# Designing a minibinder against myosin-2 essential light chain

The target is the myosin-2 essential light chain from Chromadorea.

Target sequence: MDDLADCREVFAYFDSKGDERISVQQVGDVLRALGQNPTEAEIHKCVGSFDREARLSFEDFVPIFQSVSKNREKHTVEEFVEGLSHFDKEGNGMINVAELRHLLTTLGERLSDEDVDQLLSGHNDSHGNVNISDFVRAVMNS

Starting binder sequence: PPLSEEEYMEVFVVMAQEGYSEEEIIEYAREEAGSPEDRELLLTLLPVALFVALVKAIVKGERPNQ

Co-folded model of the target and the binder:
């Protein structure tokens, strides 16, 4: 489990003083170097308790990174669910399996019907529908 | 005539599979939209395309966005 190894390496790169700390103003840049896209409002909220002249240790920074990373993951799930809800004609959180299969077998490099059958195994209900939220979460956790 | 919804989704899926960043795909969508309504529609479809690209990468053993 070295998920934080990259985090520490990037943090250390921004530590120009070599004191194992970064400035409050660098938090956004460190987050962006770690592949995050926080808004200015999100950055401001995360660092609002620190003095403008404060220098943050890695222990101070990690909860900020984890909060931003968790919000991005949550937002990404929500975005996918909202997108697929475009196809949810009944507004009940379900997508027709034929529609989902169509999207998966025709856009870009096509999946075989066998690939789609295996993917959808356990998600297709008795009415030919798939729960959008459950499917999105299952895909993102694989 | 402008592309259909499905055709735009395919372009977005292909771009994601070719390694374009989400930001680059958004910019393409903005350039293609002829009106604010078209822009909102295309940006509504983008998450669908990104999800489809992710599923295909997982099924084929490829890593998303790498």
């Amino acid at each position: 489990m070295d998920d934080l190894a990259d985090c520490r390496e990037v943090f250390a790169y921004f530590d120009s003083k070599g004191d194992e700390r970064i400035s409050v103003q660098q938090v956004g840049d460190v987050l962006r170097a770690l592949g995050q896209n926080p808004t200015e409002a999100e950055i401001h909220k995360c660092v609002g308790s620190f003095d403008r002249e404060a220098r943050l240790s890695f222990e101070d920074f990690v909860p900020i990174f984890q909060s931003v990373s968790k919000n991005r993951e949550k937002h990404t799930v929500e975005e996918f669910v909202e997108g697929l809800s475009h196809f949810d004609k009944e507004g009940n959180g379900m997508i027709n399996v034929a529609e989902l299969r169509h999207l998966l077998t025709t856009l870009g490099e096509r999946l075989s019907d066998e690939d789609v059958d295996q993917l959808l195994s356990g998600h297709n209900d008795s009415h030919g529908n798939v729960n959008i939220s459950d499917f999105v979460r299952a895909v993102m956790n694989s | 005539p402008p592309l259909s919804e499905e055709e735009y989704m395919e372009v977005f899926v292909v771009m994601a599979q070719e390694g374009y960043s989400e930001e680059e795909i958004i910019e393409y969508a903005r350039e293609e939209a002829g009106s604010p309504e078209d822009r909102e529609l295309l940006l509504t479809l983008l998450p669908v395309a990104l999800f489809v690209a992710l599923v295909k990468a997982i099924v084929k053993g490829e890593r998303p966005n790498q």

Every structure and every effect on binding described here is a computational prediction rather than a measurement.

## 1. Met9Phe, Val52Tyr, Val55Phe, Lys56Ile

What happens when the binder takes Met9Phe in helix 1, with Val52Tyr, Val55Phe and Lys56Ile in helix 3?

Result: The variant scores far below the starting design, which remains the parent sequence.

In the parent, Met9 rests on target Phe87, both valines meet target Leu104, and Lys56 hydrogen-bonds to the target backbone. The variant cannot be placed reliably. The new aromatic rings may crowd the interface, but no single mutation can be blamed.

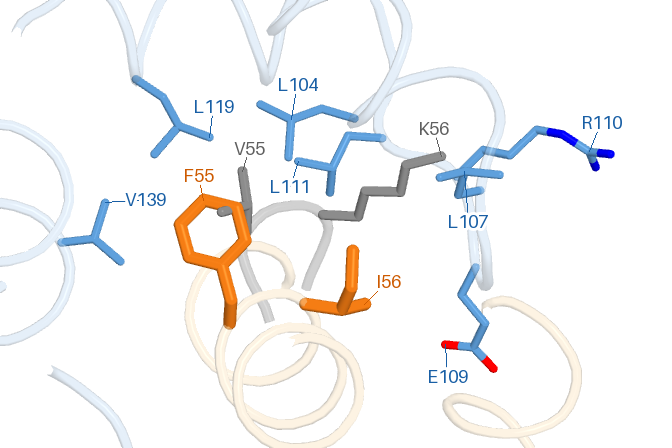
Lys56Ile and Val55Phe, with old side chains gray, new ones orange, and target residues including Leu104, Leu111 and Val139 blue. In every panel, a dashed line is a polar contact in that particular model; only those that persist from model to model count as bonds in the text.

## 2. Leu3Glu, Met9Leu

How does the binder respond to Leu3Glu in its opening loop and Met9Leu in helix 1?

Result: Computed binding is about unchanged, and the parent sequence stays.

Position 3 has no lasting target contact either way. Position 9 trades target Phe87 for Leu107, so one hydrophobic contact may substitute for another.

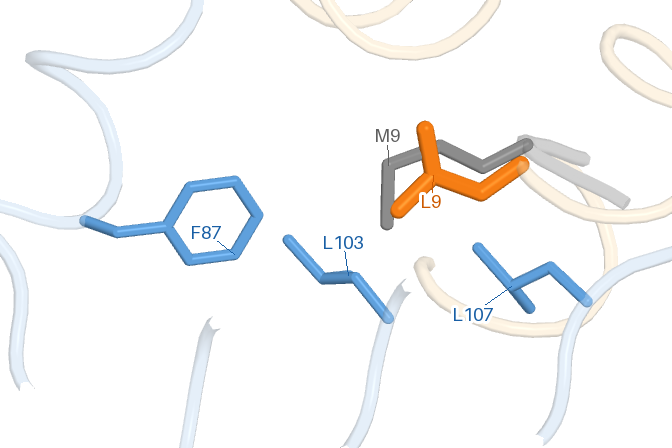
Met9Leu with target Phe87, Leu103 and Leu107.

## 3. Glu6Ser, Glu10His, Leu41Ser, Lys60Glu

What would you expect from Glu6Ser and Glu10His in helix 1, plus Leu41Ser and Lys60Glu in helix 3?

Result: This variant scores about level with the parent sequence and is set aside.

Ser6 loses the hydrogen bonds to target His102 and Thr106, while His10 gains one to the backbone of target Gly108. Ser41 gives up a faint contact with target His86. Glu60 replaces a salt bridge to target Glu109 with neighbouring negative charges. Gains may offset losses, or these polar contacts may count for little.

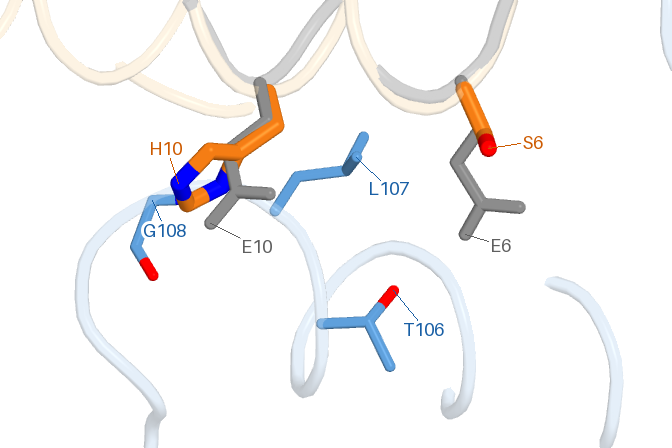
Glu10His and Glu6Ser with target Thr106, Leu107 and Gly108, the old binder overlaid on the new pose.

## 4. Glu6Thr, Phe51Ile

Where do two beta-branched replacements, Glu6Thr in helix 1 and Phe51Ile in helix 3, leave the design?

Result: It is predicted to bind more weakly, so neither is kept.

Binder Phe51 fills a hydrophobic pocket of target Phe80, Leu84, Phe135, Val136 and Val139. The smaller isoleucine misses Phe135 and Val136. Thr6 also loses the hydrogen bonds to target His102 and Thr106, but variant 3 tolerates that loss, making the underfilled pocket the likelier cause.

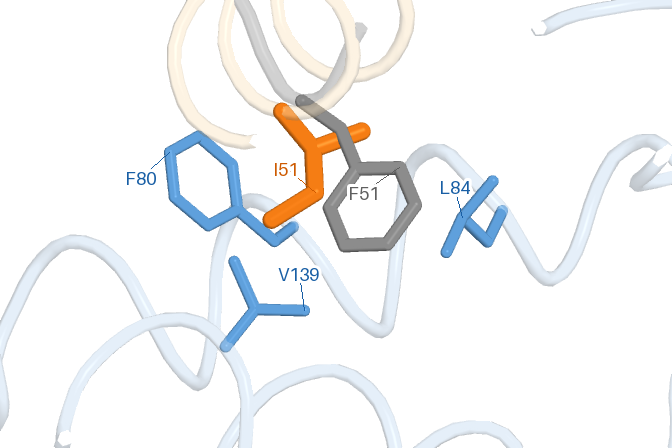
Phe51Ile with target Phe80, Leu84 and Val139, the old binder overlaid on the new pose.

## 5. Leu41Phe, Phe51Val, Leu54Phe, Ile58Leu

What if helix 3 redistributes its hydrophobic bulk through Leu41Phe, Phe51Val, Leu54Phe and Ile58Leu?

Result: The modelled interface deteriorates, and the parent sequence stands.

Val51 retains only target Phe80 and Leu84. Phe54 adds target Met140, Leu58 moves from target Val139 to Ser142, and Phe41 finds no stable partner. Bulk nearby apparently cannot replace a ring inside the pocket.

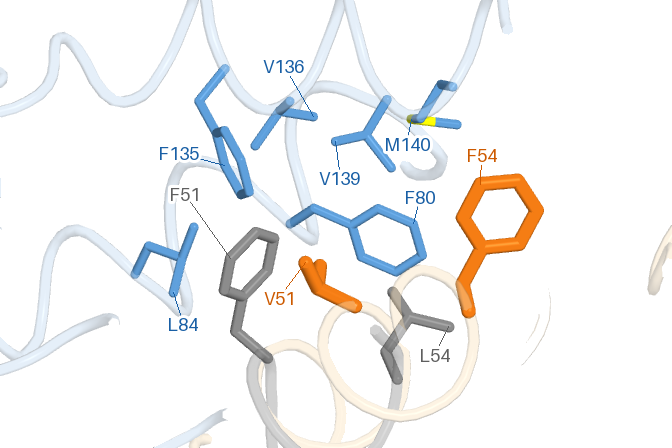
Phe51Val and Leu54Phe with target Phe80, Leu84, Phe135, Val136, Val139 and Met140.

## 6. Glu10Arg, Phe51Tyr

How do Glu10Arg in helix 1 and Phe51Tyr in helix 3 fare together?

Result: Computed binding goes down sharply, and both are dropped.

Tyr51 keeps the pocket contacts and hydrogen-bonds to the backbone of target Phe135. Arg10 lies against target Leu107, while binder Leu54 loses target Val139. These contacts hardly explain so large a fall. Burying a hydroxyl may cost more than its hydrogen bond repays, though the arginine could also contribute.

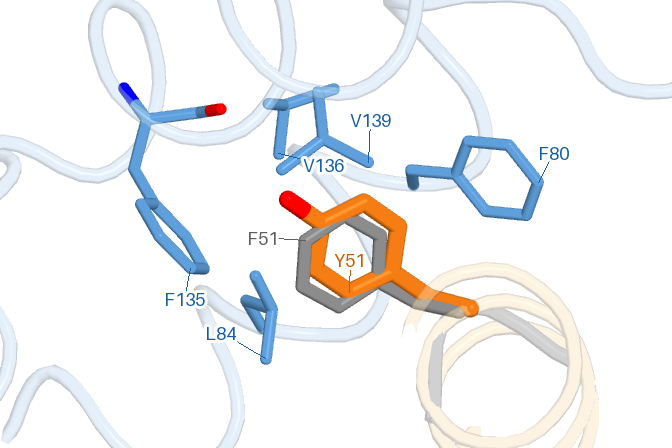
Phe51Tyr with target Phe80, Phe135 and Val139, the old binder overlaid on the new pose.

## 7. Glu10Asp, Lys56Ile

What follows from shortening an acid in helix 1, Glu10Asp, and removing a charge in helix 3, Lys56Ile?

Result: The variant is predicted to bind more tightly and becomes the parent sequence.

Glu10 only grazes the target, whereas Asp10 settles against target Leu107 and hydrogen-bonds to the Gly108 backbone. Ile56 gives up lysine's backbone hydrogen bonds to target Leu104, Leu107 and Glu109 but keeps Leu111, a suitably nonpolar partner. Binder Met9 gains target Leu103, and binder Lys60 swaps its salt bridge with target Glu109 for a backbone hydrogen bond. Helix 1 may sit more snugly, though neither mutation is tested alone.

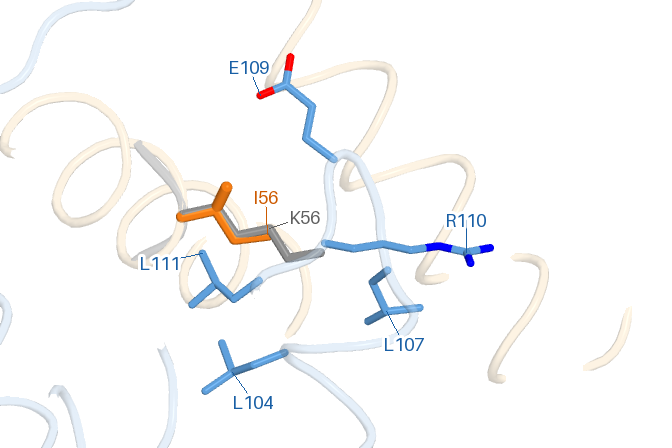
Lys56Ile with target Leu104, Glu109 and Leu111, the old binder overlaid on the new pose.

## 8. Pro47Phe, Leu50Pro

What happens when Pro47Phe and Leu50Pro move a proline along helix 3?

Result: This is expected to be a much weaker binder, and it is discarded.

The old residues only brush the target. Phe47 now meets target Glu79, and Pro50 meets target His75 and Phe80, while binder Val48 loses target Leu84. Proline lacks the amide hydrogen needed for helical hydrogen bonding, so at its new position it may distort the turn carrying binder Phe51.

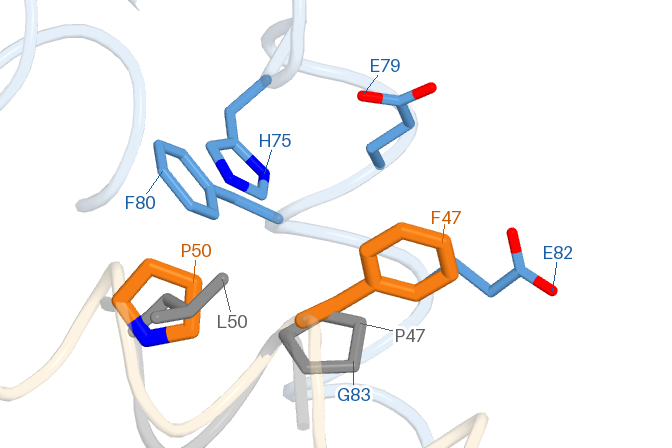
Pro47Phe and Leu50Pro with target His75, Glu79 and Phe80.

## 9. Glu24Lys, Arg63Leu

What do two charge changes do, Glu24Lys in helix 2 and Arg63Leu in the closing loop?

Result: Predicted binding holds about steady, and the parent sequence is retained.

Neither position engages the target before or after, which probably explains the indifference.

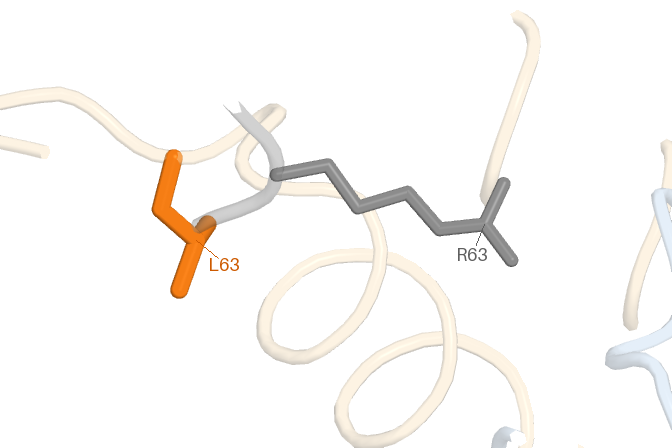
Arg63Leu, the old binder overlaid on the new pose, with no target residue near enough to draw.

## 10. Phe51Leu, Leu54Ala

How does helix 3 fare with the smaller side chains of Phe51Leu and Leu54Ala?

Result: The variant scores below the parent sequence and is not kept.

Leu51 holds target Phe80 and Leu84 but lets go of Phe135, Val136 and Val139. Ala54 loses target Val139 too. Hydrophobic character without sufficient reach seems inadequate here.

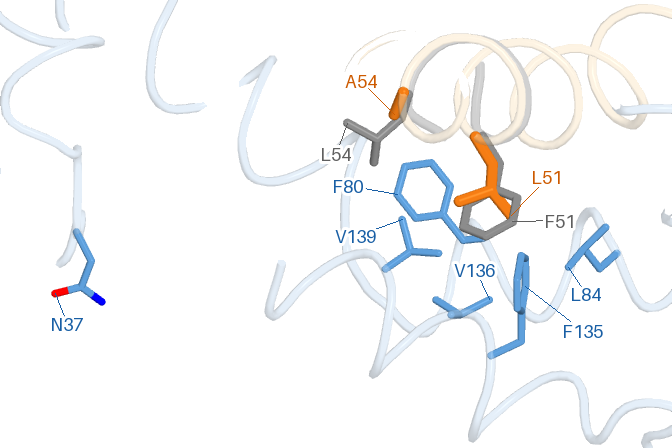
Phe51Leu and Leu54Ala with target Phe80, Leu84, Phe135, Val136 and Val139.

## 11. Met9Leu, Glu22Val

What does Met9Leu do in the current helix 1, paired with Glu22Val in helix 2?

Result: The modelled interface is about as good as before, and the parent sequence stays.

Leu9 keeps target Leu107 but loses Phe87 and Leu103, while position 22 has no persistent contact in either form. Methionine's extra reach appears to add little.

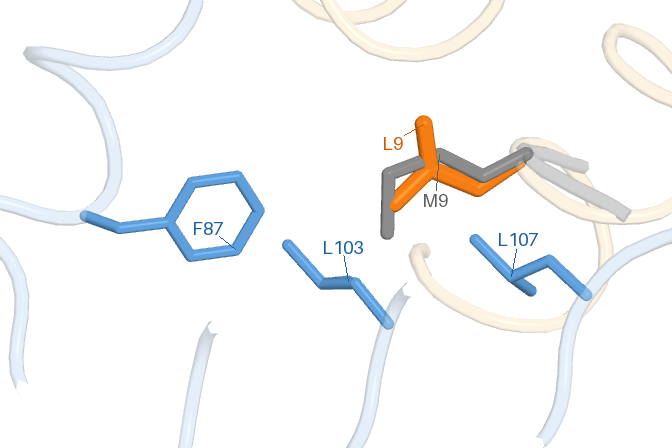
Met9Leu beside target Phe87, Leu103 and Leu107.

## 12. Glu23Gln, Glu24Asp, Phe51Ala, Leu54Lys

What is your guess for Glu23Gln and Glu24Asp in helix 2, with Phe51Ala and Leu54Lys in helix 3?

Result: The design is predicted to bind far more weakly, and none is carried forward.

Ala51 touches only target Phe80, and Lys54 moves from target Val139 to that same ring. Gln23 skims target Leu34, while Asp24 stays clear. Binder Val55 picks up target Phe135, but the largely emptied pocket probably outweighs such gains.

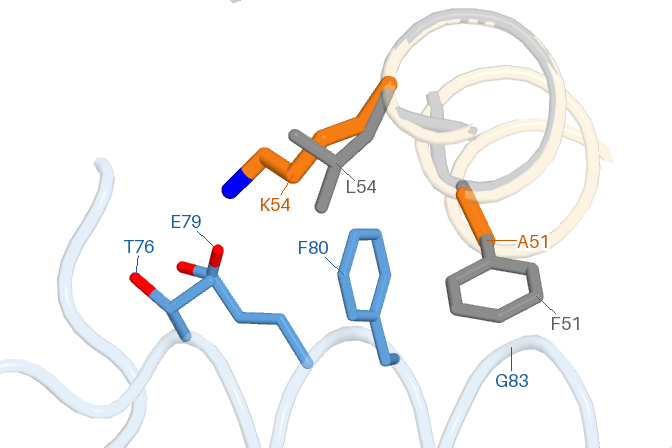
Phe51Ala and Leu54Lys with target Glu79, Phe80 and Gly83, the old binder overlaid on the new pose.

## 13. Glu6Lys, Glu18Ser, Val59Leu, Arg63Lys

How do Glu6Lys and Glu18Ser in helix 1 combine with Val59Leu in helix 3 and Arg63Lys beyond it?

Result: Computed binding goes down, leaving the parent sequence in place.

Lys6 still hydrogen-bonds to target His102 but loses Thr106. Leu59 keeps target Leu111 and exchanges Asp115 for Leu119, while binder Lys60 loses its bond to the backbone of target Glu109. Positions 18 and 63 stay off the interface. Either the charge reversal at 6 or the added bulk at 59 could be responsible.

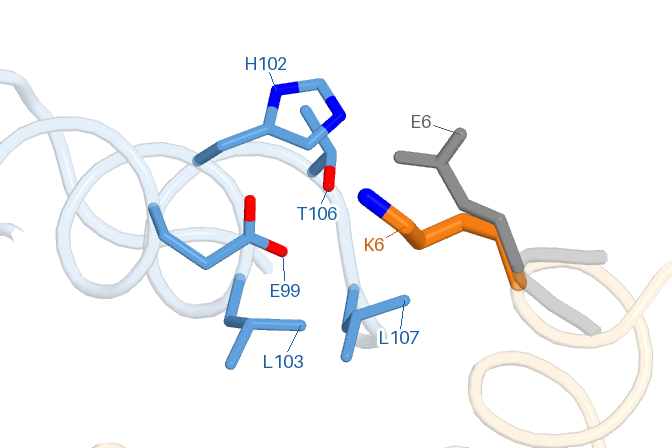
Glu6Lys with target Glu99, His102 and Thr106.

## 14. Glu6Asp, Gln17Glu

What comes of two conservative mutations in helix 1, Glu6Asp and Gln17Glu?

Result: The modelled interface improves, giving a new parent sequence.

Asp6 keeps the hydrogen bond to target His102 and loses that to Thr106. Glu17 preserves glutamine's bond to the backbone of target Glu109 and adds contact with Gly108, although it brings like charges together. Closer packing along this target loop may help, but the contacts do not clearly explain the gain.

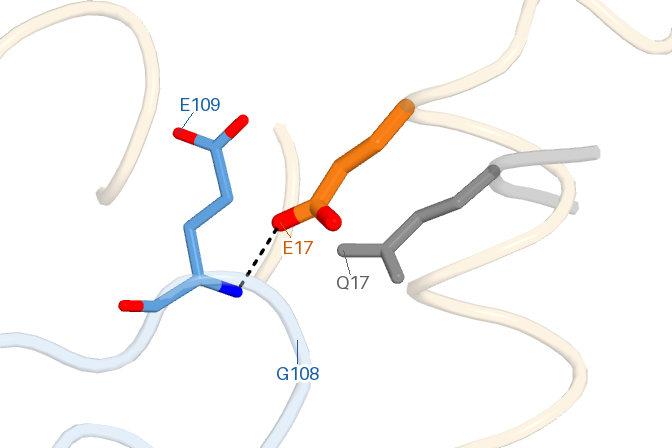
Gln17Glu with target Gly108 and Glu109.

## 15. Glu5Asp, Glu22Asn, Leu45Met, Phe51Asp

What if helix 1 takes Glu5Asp, helix 2 Glu22Asn, and helix 3 Leu45Met and Phe51Asp?

Result: The variant scores far below the parent sequence and is dropped.

The binder shifts. Asp51 hydrogen-bonds to the backbone of target Gly83 and Leu84 but abandons Phe135, Val136 and Val139. The other mutations alter only marginal encounters with target His86 and Glu79. A short, charged side chain at a hydrophobic pocket is the likeliest problem.

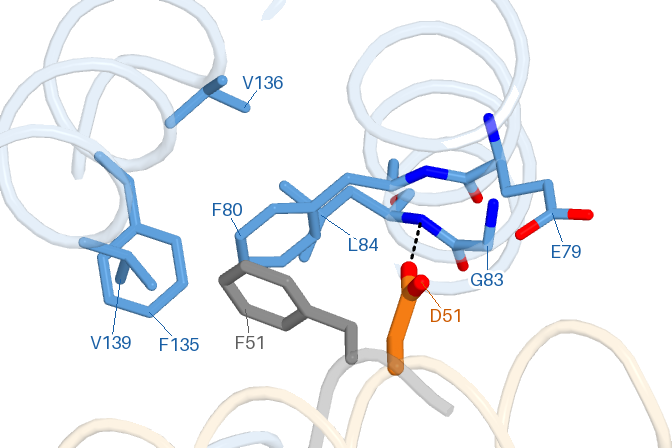
Phe51Asp with target Phe80, Gly83, Leu84 and Phe135.

## 16. Arg39Phe, Pro47Met, Leu54Arg, Glu62Gln

Where do Arg39Phe, Pro47Met and Leu54Arg in helix 3, with Glu62Gln in the closing loop, take the design?

Result: It is expected to be a stronger binder, and all four enter the parent sequence.

Where proline makes only glancing contact, Met47 lies against target His75, Glu79, Phe80 and Gly83. Arg54 gives up target Phe80 but forms a salt bridge with Glu73 while resting on Val139 and Met140, a setting suited to its charged tip and long aliphatic stem. Positions 39 and 62 have no stable target partners, so 47 and 54 probably matter more, although their shares cannot be separated.

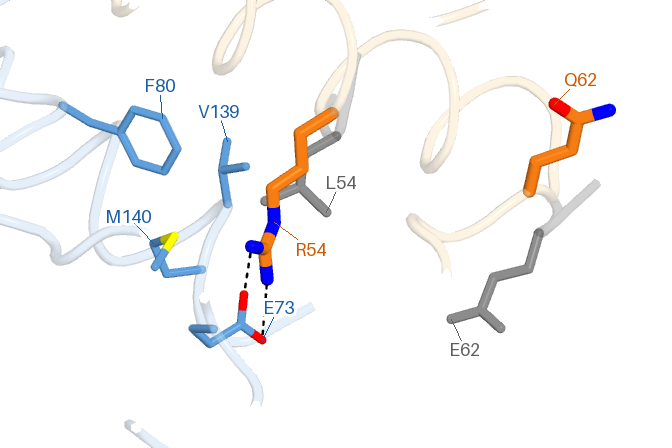
Leu54Arg and Glu62Gln with target Glu73, Phe80, Val139 and Met140.

## 17. Val52Phe, Arg54Ile, Val55Phe, Gln66Asn

What would you predict for Val52Phe, Arg54Ile and Val55Phe in helix 3, plus Gln66Asn at the chain's end?

Result: The modelled interface deteriorates greatly, so the parent sequence stands.

The rings touch more of the target, with Phe52 adding Leu84, Leu100 and Leu103, and Phe55 adding Phe135. Yet the binder shifts, and its Asp10 and Glu17 lose their hydrogen bonds to the target backbone. Ile54 loses both packing and the salt bridge with target Glu73. As suspected in variant 1, rings at 52 and 55 may wedge the partners apart.

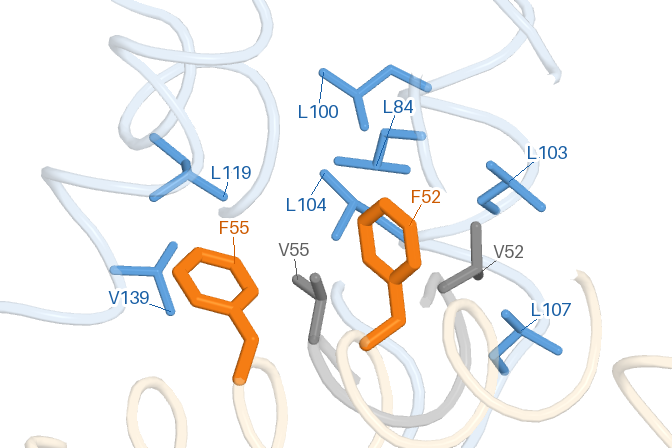
Val52Phe and Val55Phe with target Leu84, Leu100, Leu104 and Leu119.

## 18. Glu17Tyr, Val52Leu

How does the binder take Glu17Tyr in helix 1 with Val52Leu in helix 3?

Result: It is predicted to bind more weakly, and neither mutation is kept.

Tyr17 stays against target Glu109 but loses the backbone hydrogen bond and the Gly108 contact. Leu52 keeps target Leu104 while trading Leu107 for Leu103. Either change may loosen the hold on the target loop.

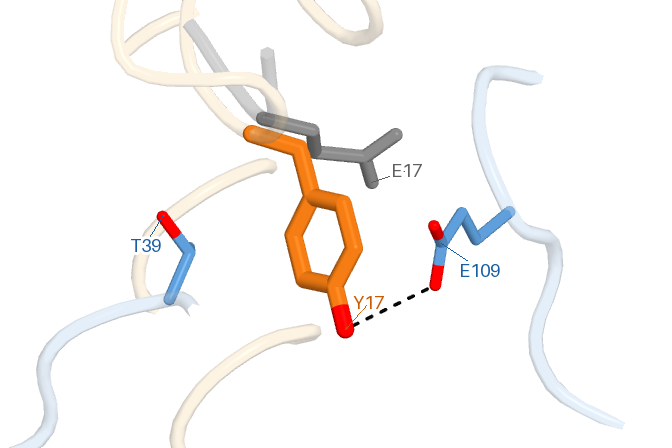
Glu17Tyr with target Thr39 and Glu109, the old binder overlaid on the new pose.

## What the target wants from a binder

The best design is variant 16, which scores far above the start and has a confidently modelled interface. It carries Glu6Asp, Glu10Asp, Gln17Glu, Arg39Phe, Pro47Met, Leu54Arg, Lys56Ile and Glu62Gln.

Final binder sequence: PPLSEDEYMDVFVVMAEEGYSEEEIIEYAREEAGSPEDFELLLTLLMVALFVARVIAIVKGQRPNQ

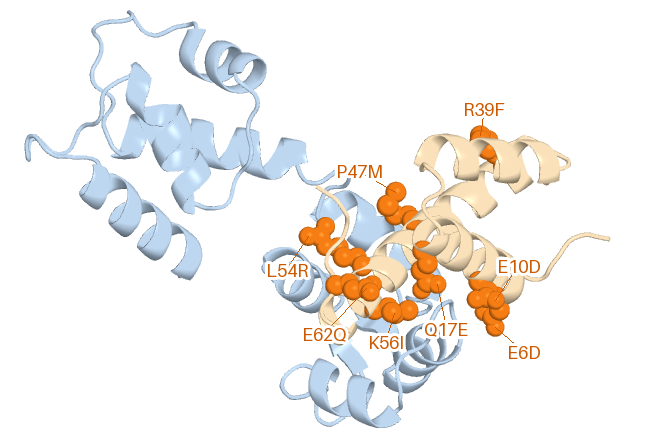
The final complex, with the target pale blue, the binder pale orange and side chains that differ from the start as orange spheres.

The predictions favor a hydrophobic face on helix 3, centred on Phe51 in the target pocket between Phe80 and Phe135. Every variant that replaces this ring scores lower, although each carries other mutations too. Around it they favor compact valines at 52 and 55 against target Leu104, and Ile56 and Val59 against target Leu111. At the rim, long side chains do well together: Met47 across target Glu79 and Phe80, and Arg54 reaching target Glu73.

On helix 1, the favored combination has Asp6 hydrogen-bonding to target His102, and Asp10 and Glu17 to the backbone of target Gly108 and Glu109. Position 9 accepts methionine or leucine.

The predictions argue against smaller or more polar residues at 51, aromatic rings at 52 and 55, and proline at 50. They also disfavor added bulk that gains local contacts while shifting the rest of the binder out of place.